# Fitting a nanobody to a DUF305 domain-containing protein

A leucine near the C-terminus of our target, a bacterial DUF305 domain-containing protein, meets all three CDR loops of the starting nanobody. Around it, the site spreads over neighboring helices, a short tail and a charged loop. All structures and binding effects here are computed rather than measured, and may be mistaken.

Target sequence: MNTRIAPILTLALAMSAIGSAQAQTAQTQPATDCSANALHAIVEQGNMMAADQKTSGDVDHDAMMMMAAHNKAASDLAEFEMRCGKSQKAKDAAKQAYDSNREQMTMLQKLLETGP

Starting binder: QVQLVESGGGSVQAGGSLRLSCAASGYTNGILNRAWFRQAPGKGDERVAVIYSGNGRTNYADSVKGRFTISQDNAKNTVYLQMNSLKPEDTALYYCASVTFLPGGTFEQNWGQGTQVTVSS

Folding the sequences together gives this model.
């Protein structure tokens, strides 16, 4: 593998299976996809993003980047549960996780912007 | 969405100097930091220098401290690596990288294609 990080891919690239090109500009949401495949794809994307990080020799930086990749996946899982879940208790837990992950993502952004 | 293009590589005798440039284009408003990496034959990647966009702080690998200087020109969206007192051990493919925060709440790492630096004894 080259020195490149794989581009951040969403399953939105697969949405072109409809064959209509007038999909929403810029933004895609799998609004109706509550399948097990969609759930697994979120986790796999997060794992790929973390695994594609190059080590920099700065353990703080590297850990923050890997935490950010996994935090993004955790946020996407929380959104999946809020959209697709059947249990109000589980949906409430997912919302709390989503809000906490947003706070963590803001902290990681600051550290990566100013130096850990 | 961020494109990085390096220039300034080449061959130089030990003790010499080179200045590398890395121009960024595309979605540059979200760039959090930029760095220079190198890959020497038979070795893994090494981050030699980083500059943070939020406060201008820099950091260097021990192997290059005191010899290399990273700097930025924000008006040109360009970072530089001034390499002085070059040694044969500095021979490597040098490439720049960025960490960018994207709309939608995710991070992206981007890499340039690299520019070769060869230091002869």
């Amino acid at each position: 593998m080259n020195t490149r990080i794989a581009p951040i891919l969403t399953l939105a690239l697969a949405m072109s299976a409809i064959g209509s090109a007038q999909a929403q500009t810029a933004q895609t949401q799998p609004a109706t996809d509550c399948s097990a495949n969609a759930l697994h794809a979120i986790v796999e994307q997060g794992n790929m993003m973390a695994a594609d990080q190059k080590t920099s020799g700065d353990v703080d930086h590297d850990a923050m980047m890997m935490m950010a990749a996994h935090n993004k996946a955790a946020s996407d899982l929380a959104e999946f549960e809020m959209r697709c879940g059947k249990s109000q208790k589980a949906k409430d837990a997912a919302k709390q996780a989503y809000d906490s992950n947003r706070e963590q993502m803001t902290m990681l952004q600051k550290l990566l912007e100013t130096g850990p | 969405q961020v494109q990085l293009v390096e220039s300034g590589g080449g061959s130089v005798q030990a003790g010499g100097s080179l200045r590398l440039s890395c121009a960024a284009s595309g979605y540059t408003n979200g760039i959090l930091n930029r760095a220079w990496f190198r890959q020497a034959p038979g070795k893994g990647d090494e981050r030699v220098a980083v500059i943070y966009s939020g406060n201008g702080r820099t950091n260097y690998a021990d192997s290059v401290k005191g010899r290399f200087t990273i700097s930025q020109d924000n008006a040109k969206n360009t970072v530089y690596l001034q390499m002085n007192s070059l040694k044969p051990e500095d021979t490597a493919l040098y490439y720049c990288a960025s960490v960018t925060f994207l709309p939608g709440g995710t991070f992206e790492q981007n890499w340039g294609q690299g520019t070769q630096v060869t230091v002869s004894s």

Numbering runs sequentially along each chain, without an antibody scheme. The leucine is target Leu112, contacted by binder Leu32, Asn33, Tyr52 and Phe107. The binder's CDR2 follows the target's tail, Glu113 to Pro116, while its framework meets loop residues Lys54, Ser56 and Asp58. Each mutant is made from and compared with the incumbent, the best design so far.

## 1. N33Q + G104D + E108K

N33Q + G104D + E108K improves predicted binding. In CDR1, Gln33 keeps the hydrogen bond that asparagine makes to the backbone of target Leu112. In CDR3, Gly104 only grazes target Lys72, whereas Asp104 bonds to it through its own backbone. Binder Glu108 has no stable partner, but Lys108 forms a salt bridge with target Asp52. That charge reversal plausibly helps, though the edits cannot be separated. All three carry forward.

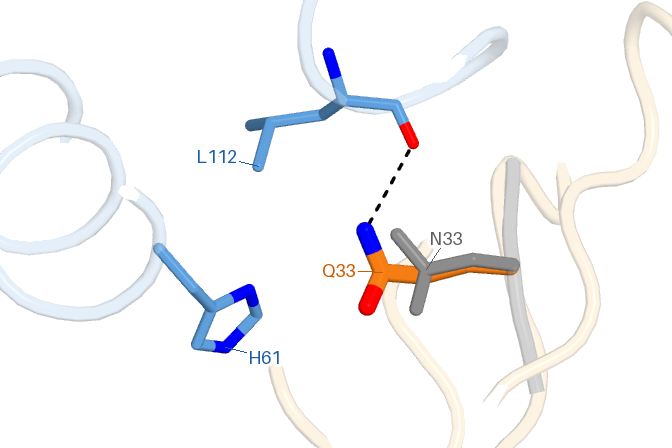
N33Q near target His61 and Leu112, with the old side chain gray, the new one orange and target residues blue. In every panel, a dashed line is a polar contact in that particular model; the description keeps to bonds found in a majority of the models.

## 2. T106Y

With T106Y, the binder appears to hold the target more tightly. Threonine at this CDR3 position rests against target Met49 alone. Tyrosine also reaches Gln45, Gly46, Ala69 and Lys72, and hydrogen-bonds to the Gly46 backbone. Small glycine and alanine residues likely leave room for a flat ring, whose hydroxyl can add a polar anchor. This mutant becomes the incumbent.

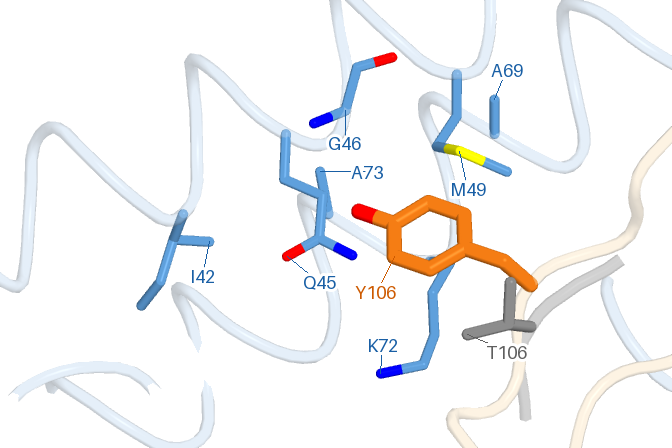
T106Y among target Gln45, Gly46, Met49, Ala69 and Lys72.

## 3. Y52L + G105S + F107W

The Y52L + G105S + F107W mutant should bind far less tightly than the incumbent. The whole pose shifts. In CDR2, residue 52 leaves the target's tail for Asp58 and His61. In CDR3, Trp107 trades Phe107's contacts with target Met105, Gln109 and Leu112 for Met49, Gln53 and Ala69. Ser105, like glycine, merely brushes target Lys72. The larger ring may not fit the old niche, but any of these edits could contribute. None is kept.

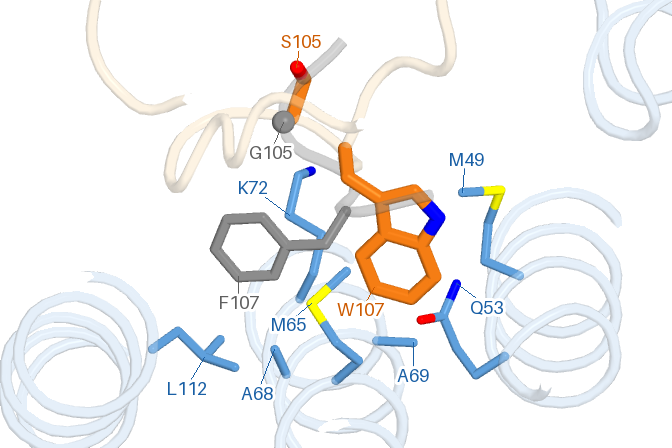
F107W and G105S with target Met49, Met65, Ala68, Lys72 and Leu112.

## 4. Q33L + Q109T

The predicted outcome of Q33L + Q109T is a large loss. Binder Leu33 lies against target Leu112 but cannot make glutamine's hydrogen bond to its backbone. In CDR3, the shorter Thr109 gives up Gln109's bond to the target Lys54 backbone and only skims nearby residues. Both positions seem to benefit from a long polar side chain, though their shares are unknown. The incumbent stays.

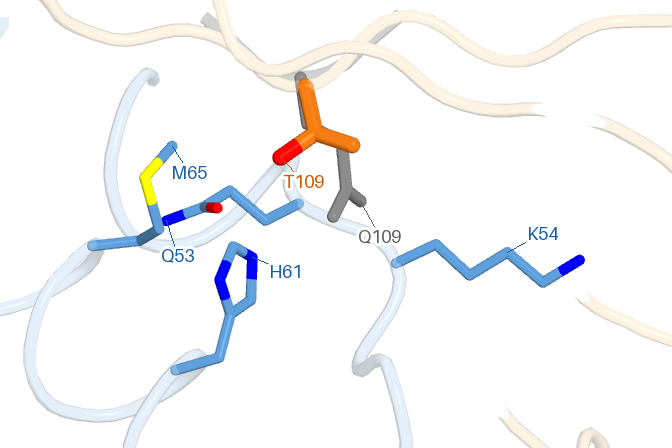
Q109T near target Gln53, Lys54, His61 and Met65.

## 5. Y52W + F107T + Q109W

After Y52W + F107T + Q109W, the computed affinity is much lower. Binder Trp52 keeps tyrosine's tail contacts and adds Pro116. Thr107, however, retains only target Met65 from the broad patch that phenylalanine covers. Trp109 exchanges the bond to target Lys54 for packing against His61 and Met65, and binder Lys108 loses its salt bridge. Uncovering the hydrophobic patch is a likely cost, though not an isolated one. The edits are dropped.

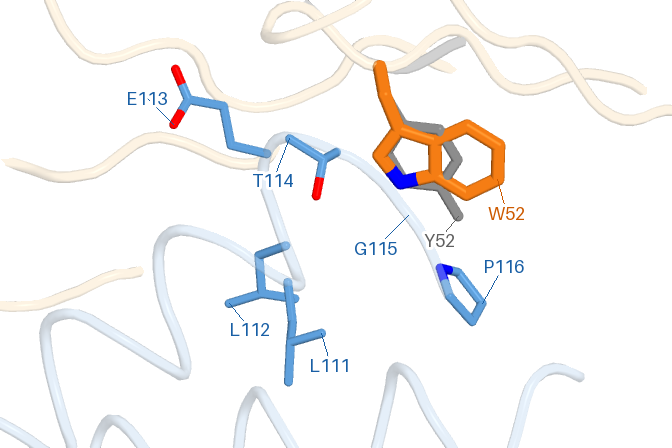
Y52W beside the target stretch from Leu111 to Pro116.

## 6. D104P

D104P makes the modelled binding worse. The backbone hydrogen bond from binder residue 104 to target Lys72 disappears, and proline finds no lasting contact. Nearby, binder Tyr106 loses target Gln45 and Gly46, including its hydrogen bond. Proline restricts backbone angles, so it probably reshapes the turn that positions the tyrosine. Asp104 stays.

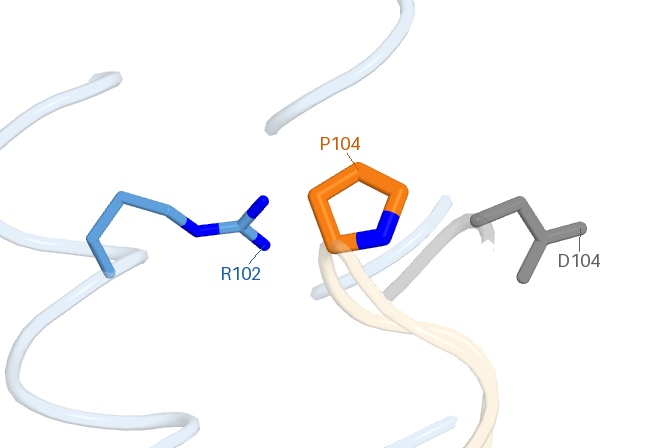
D104P with target Arg102, the old binder overlaid on the new pose.

## 7. R34M + Q109W

With R34M + Q109W, predicted binding weakens. Neither arginine nor methionine at CDR1 position 34 engages the target consistently. Binder Trp109 leans on target Gln53 and His61, again in place of the bond to the Lys54 backbone. Added bulk may be a poor substitute for that bond, although the methionine could also matter. The incumbent stands.

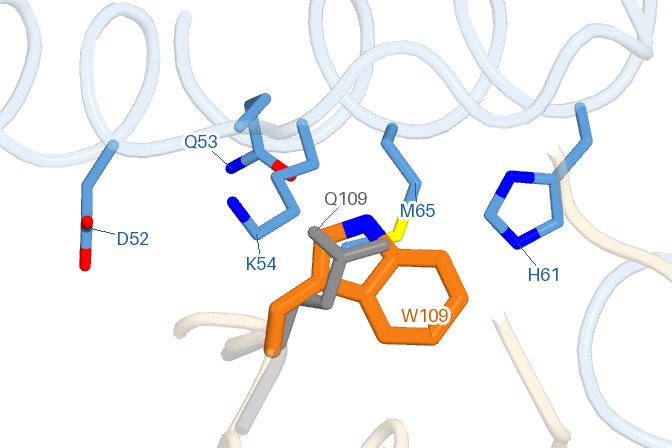
Q109W among target Asp52, Gln53, Lys54, His61 and Met65.

## 8. R34M + F101L

The R34M + F101L mutant should bind more tightly than the incumbent. Binder Met34 still has no regular partner, and Leu101 in CDR3 scarcely reaches target Gln109, which phenylalanine packs against. The gains lie elsewhere: framework Arg47 packs against and hydrogen-bonds to target His61, and binder Tyr52 regains Leu112. The binder may be settling differently, but the edited residues' own contacts do not explain the gain. Both edits carry forward, and Met34's presence here points to Trp109 as the previous mutant's problem.

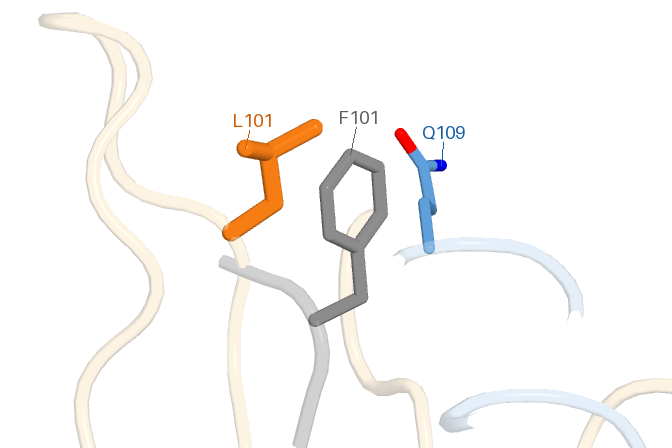
F101L beside target Gln109.

## 9. Y52D + Y106L

For Y52D + Y106L, the computed outcome is a large loss. No reliable pose emerges, so there are no new contacts to read. The edits remove the binder's ring along target Leu112 to Gly115 and its ring near Gly46. Aspartate might also repel target Glu113, but that is conjecture. Both tyrosines stay.

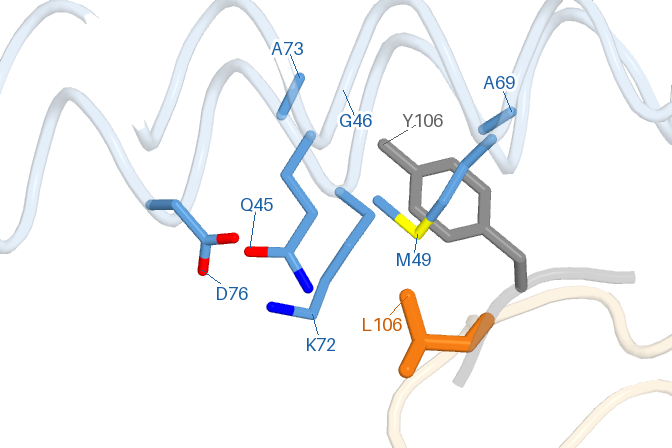
Y106L with target Gln45, Gly46, Met49, Ala69 and Lys72.

## 10. R57T

After R57T, the expected affinity is about the same. In CDR2, Arg57 hydrogen-bonds to the backbone of target Thr114 and Gly115, whereas threonine makes only glancing contact with Thr114. Those bonds appear dispensable, perhaps because water competes well for an exposed tail. With no clear gain, the incumbent keeps arginine.

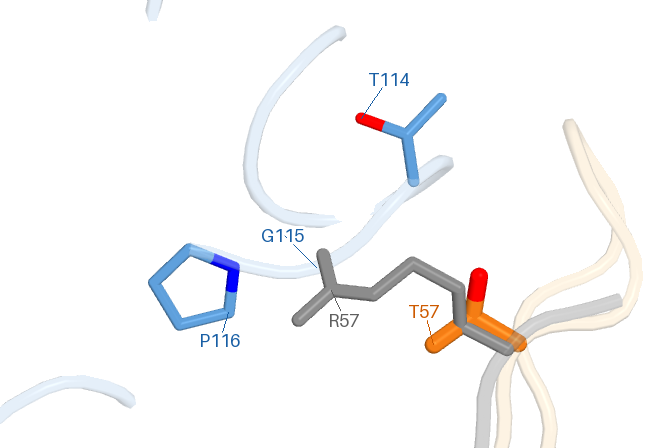
R57T beside target Thr114, Gly115 and Pro116.

## 11. Y52Q + R57H

Y52Q + R57H makes predicted binding much worse. Binder Gln52 still follows target Glu113 to Gly115 but misses Leu112. His57 loses arginine's backbone bonds, and binder Arg47 no longer packs against target His61. Since Thr57 gives up the same bonds harmlessly, suspicion falls on the missing tyrosine ring, though histidine may carry its own cost. Neither edit is kept.

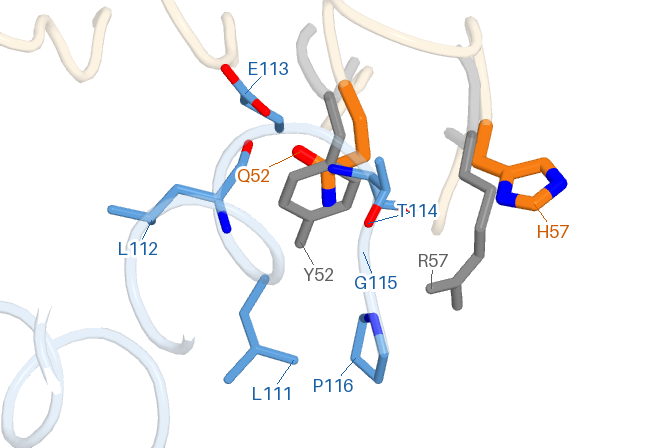
Y52Q and R57H along target Leu111 to Pro116.

## 12. Y27M + T28V

With Y27M + T28V, the modelled binder holds the target about as tightly as before. These CDR1 positions make no sustained target contact before or after, which probably explains their tolerance. Packing of binder Asp45 on target Lys54 and of binder Phe107 on target Leu108 lapses without evident cost. The incumbent remains.

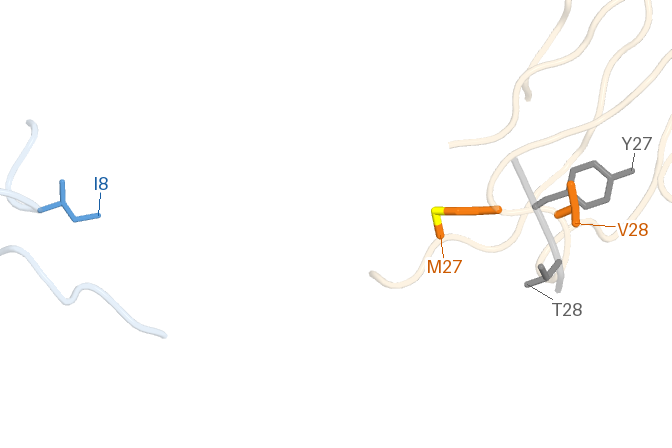
Y27M and T28V, shown with target Ile8.

## 13. Y27E + N29V

The Y27E + N29V mutant should bind about as well as the incumbent. Again, neither the old nor the new CDR1 residues settle against the target, so the added charge and hydrophobic group apparently have nothing to engage. The same packing contacts lapse, along with binder Trp111 on target Gln53. The edits are not adopted.

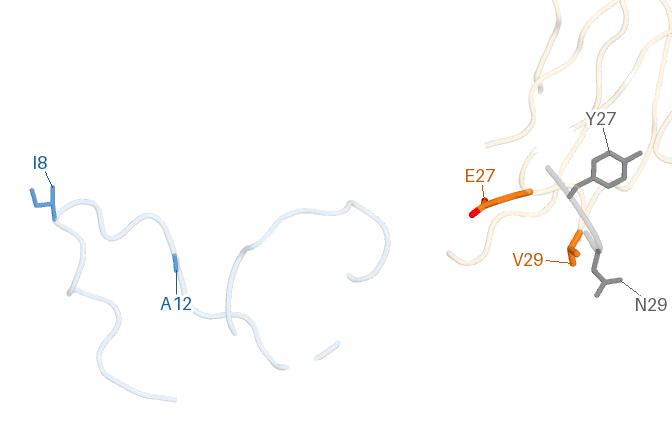
N29V and Y27E, shown with target Ile8 and Ala12.

## 14. L32I + G54R + Y106R

The predicted result of L32I + G54R + Y106R is a large loss. In CDR1, Ile32 keeps target Leu112 and Glu113 but loses Gln109. In CDR2, Arg54 forms a salt bridge with target Glu113 in place of glycine's backbone-to-backbone bond. Binder Arg106 loses tyrosine's contacts with target Gly46 and Ala69, and puts positive charge near Lys72. Whichever edit costs most, the new salt bridge does not compensate. All three are discarded.

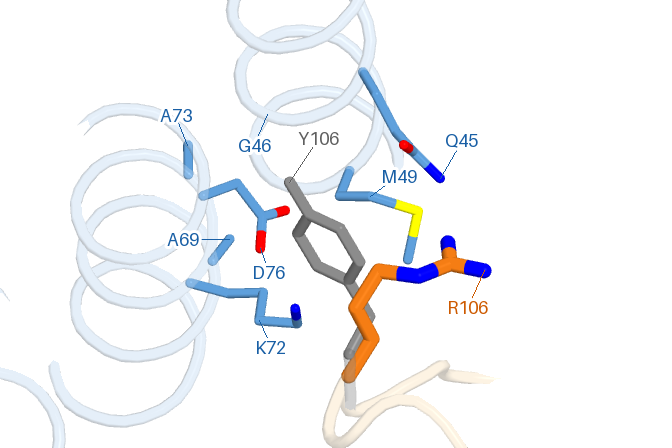
Y106R among target Gln45, Gly46, Met49, Ala69 and Lys72.

## 15. R57V

After R57V, the computed affinity is far lower. Like threonine, valine only grazes target Thr114, so losing arginine's bonds cannot be the whole reason. Here binder Arg47 also lets go of target His61, and binder Asp104 shifts its backbone bond from target Lys72 to Arg102. Threonine and valine are similar in shape, so a hydroxyl may matter, but the local contacts leave the gap unexplained. Arg57 stays.

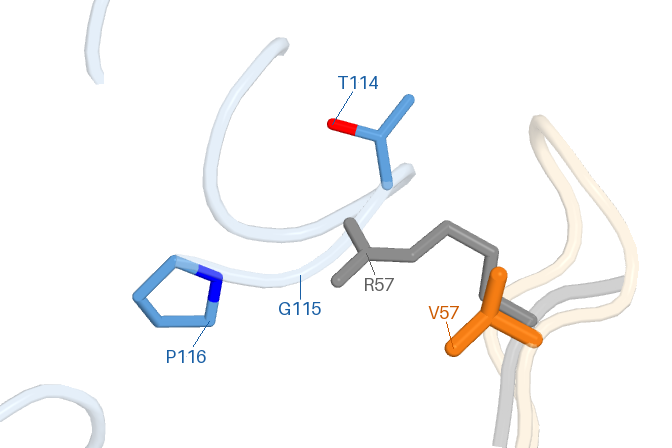
R57V beside target Thr114, Gly115 and Pro116.

## 16. G105A

G105A makes predicted binding much worse. Neither glycine nor alanine at this CDR3 position does more than brush the target, yet both neighbors suffer. Binder Asp104 loses its bond to target Lys72, and binder Tyr106 loses Gln45 and Gly46. The turn probably needs glycine's backbone freedom or tiny size, which would also fit the poor showing of the Ser105 mutant. Glycine stays.

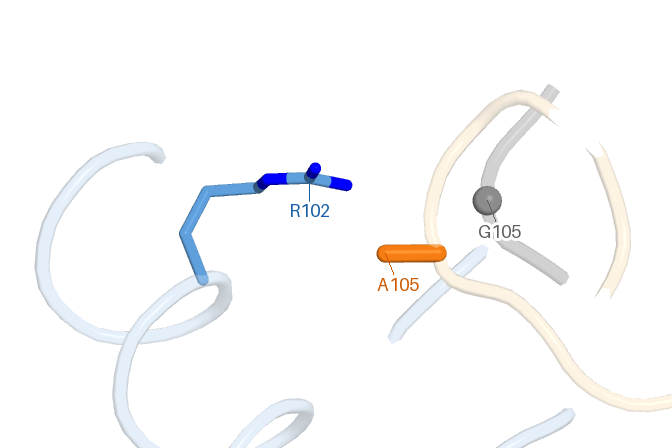
G105A with target Arg102, the old binder overlaid on the new pose.

## The final design

The best design is mutant 8, which carries N33Q + R34M + F101L + G104D + T106Y + E108K. It is predicted to bind far better than the start, with a confidently modelled interface.

Final binder: QVQLVESGGGSVQAGGSLRLSCAASGYTNGILQMAWFRQAPGKGDERVAVIYSGNGRTNYADSVKGRFTISQDNAKNTVYLQMNSLKPEDTALYYCASVTLLPDGYFKQNWGQGTQVTVSS

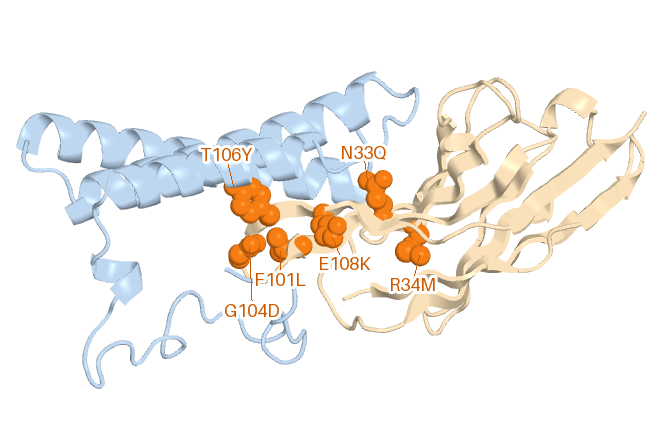
The final complex, with the target pale blue, the binder pale orange and side chains that differ from the start as orange spheres.

## What this target wants

The predictions favor aromatic rings on the binder at three places: Tyr106 beside target Gly46 and Ala69, Phe107 over the Met65 to Leu112 patch, and Tyr52 along the tail. Only Tyr106's benefit is isolated by a single edit. The turn leading into it does best with Asp104 and Gly105.

Around these rings, the models favor polar partners: binder Gln33 and Gln109 for the backbones of target Leu112 and Lys54, Gly54 for the Glu113 backbone, Lys108 for Asp52, and framework Arg47 for Asp58 and His61. This evidence comes from combined edits or retained contacts. Binder position 57 accepts arginine or threonine, and positions 27 to 29 tolerate the substitutions tried.

The predictions argue against proline at 104, alanine at 105 and valine at 57 and, less directly, against replacing the rings or trading hydrogen bonds to the target's backbone for hydrophobic packing.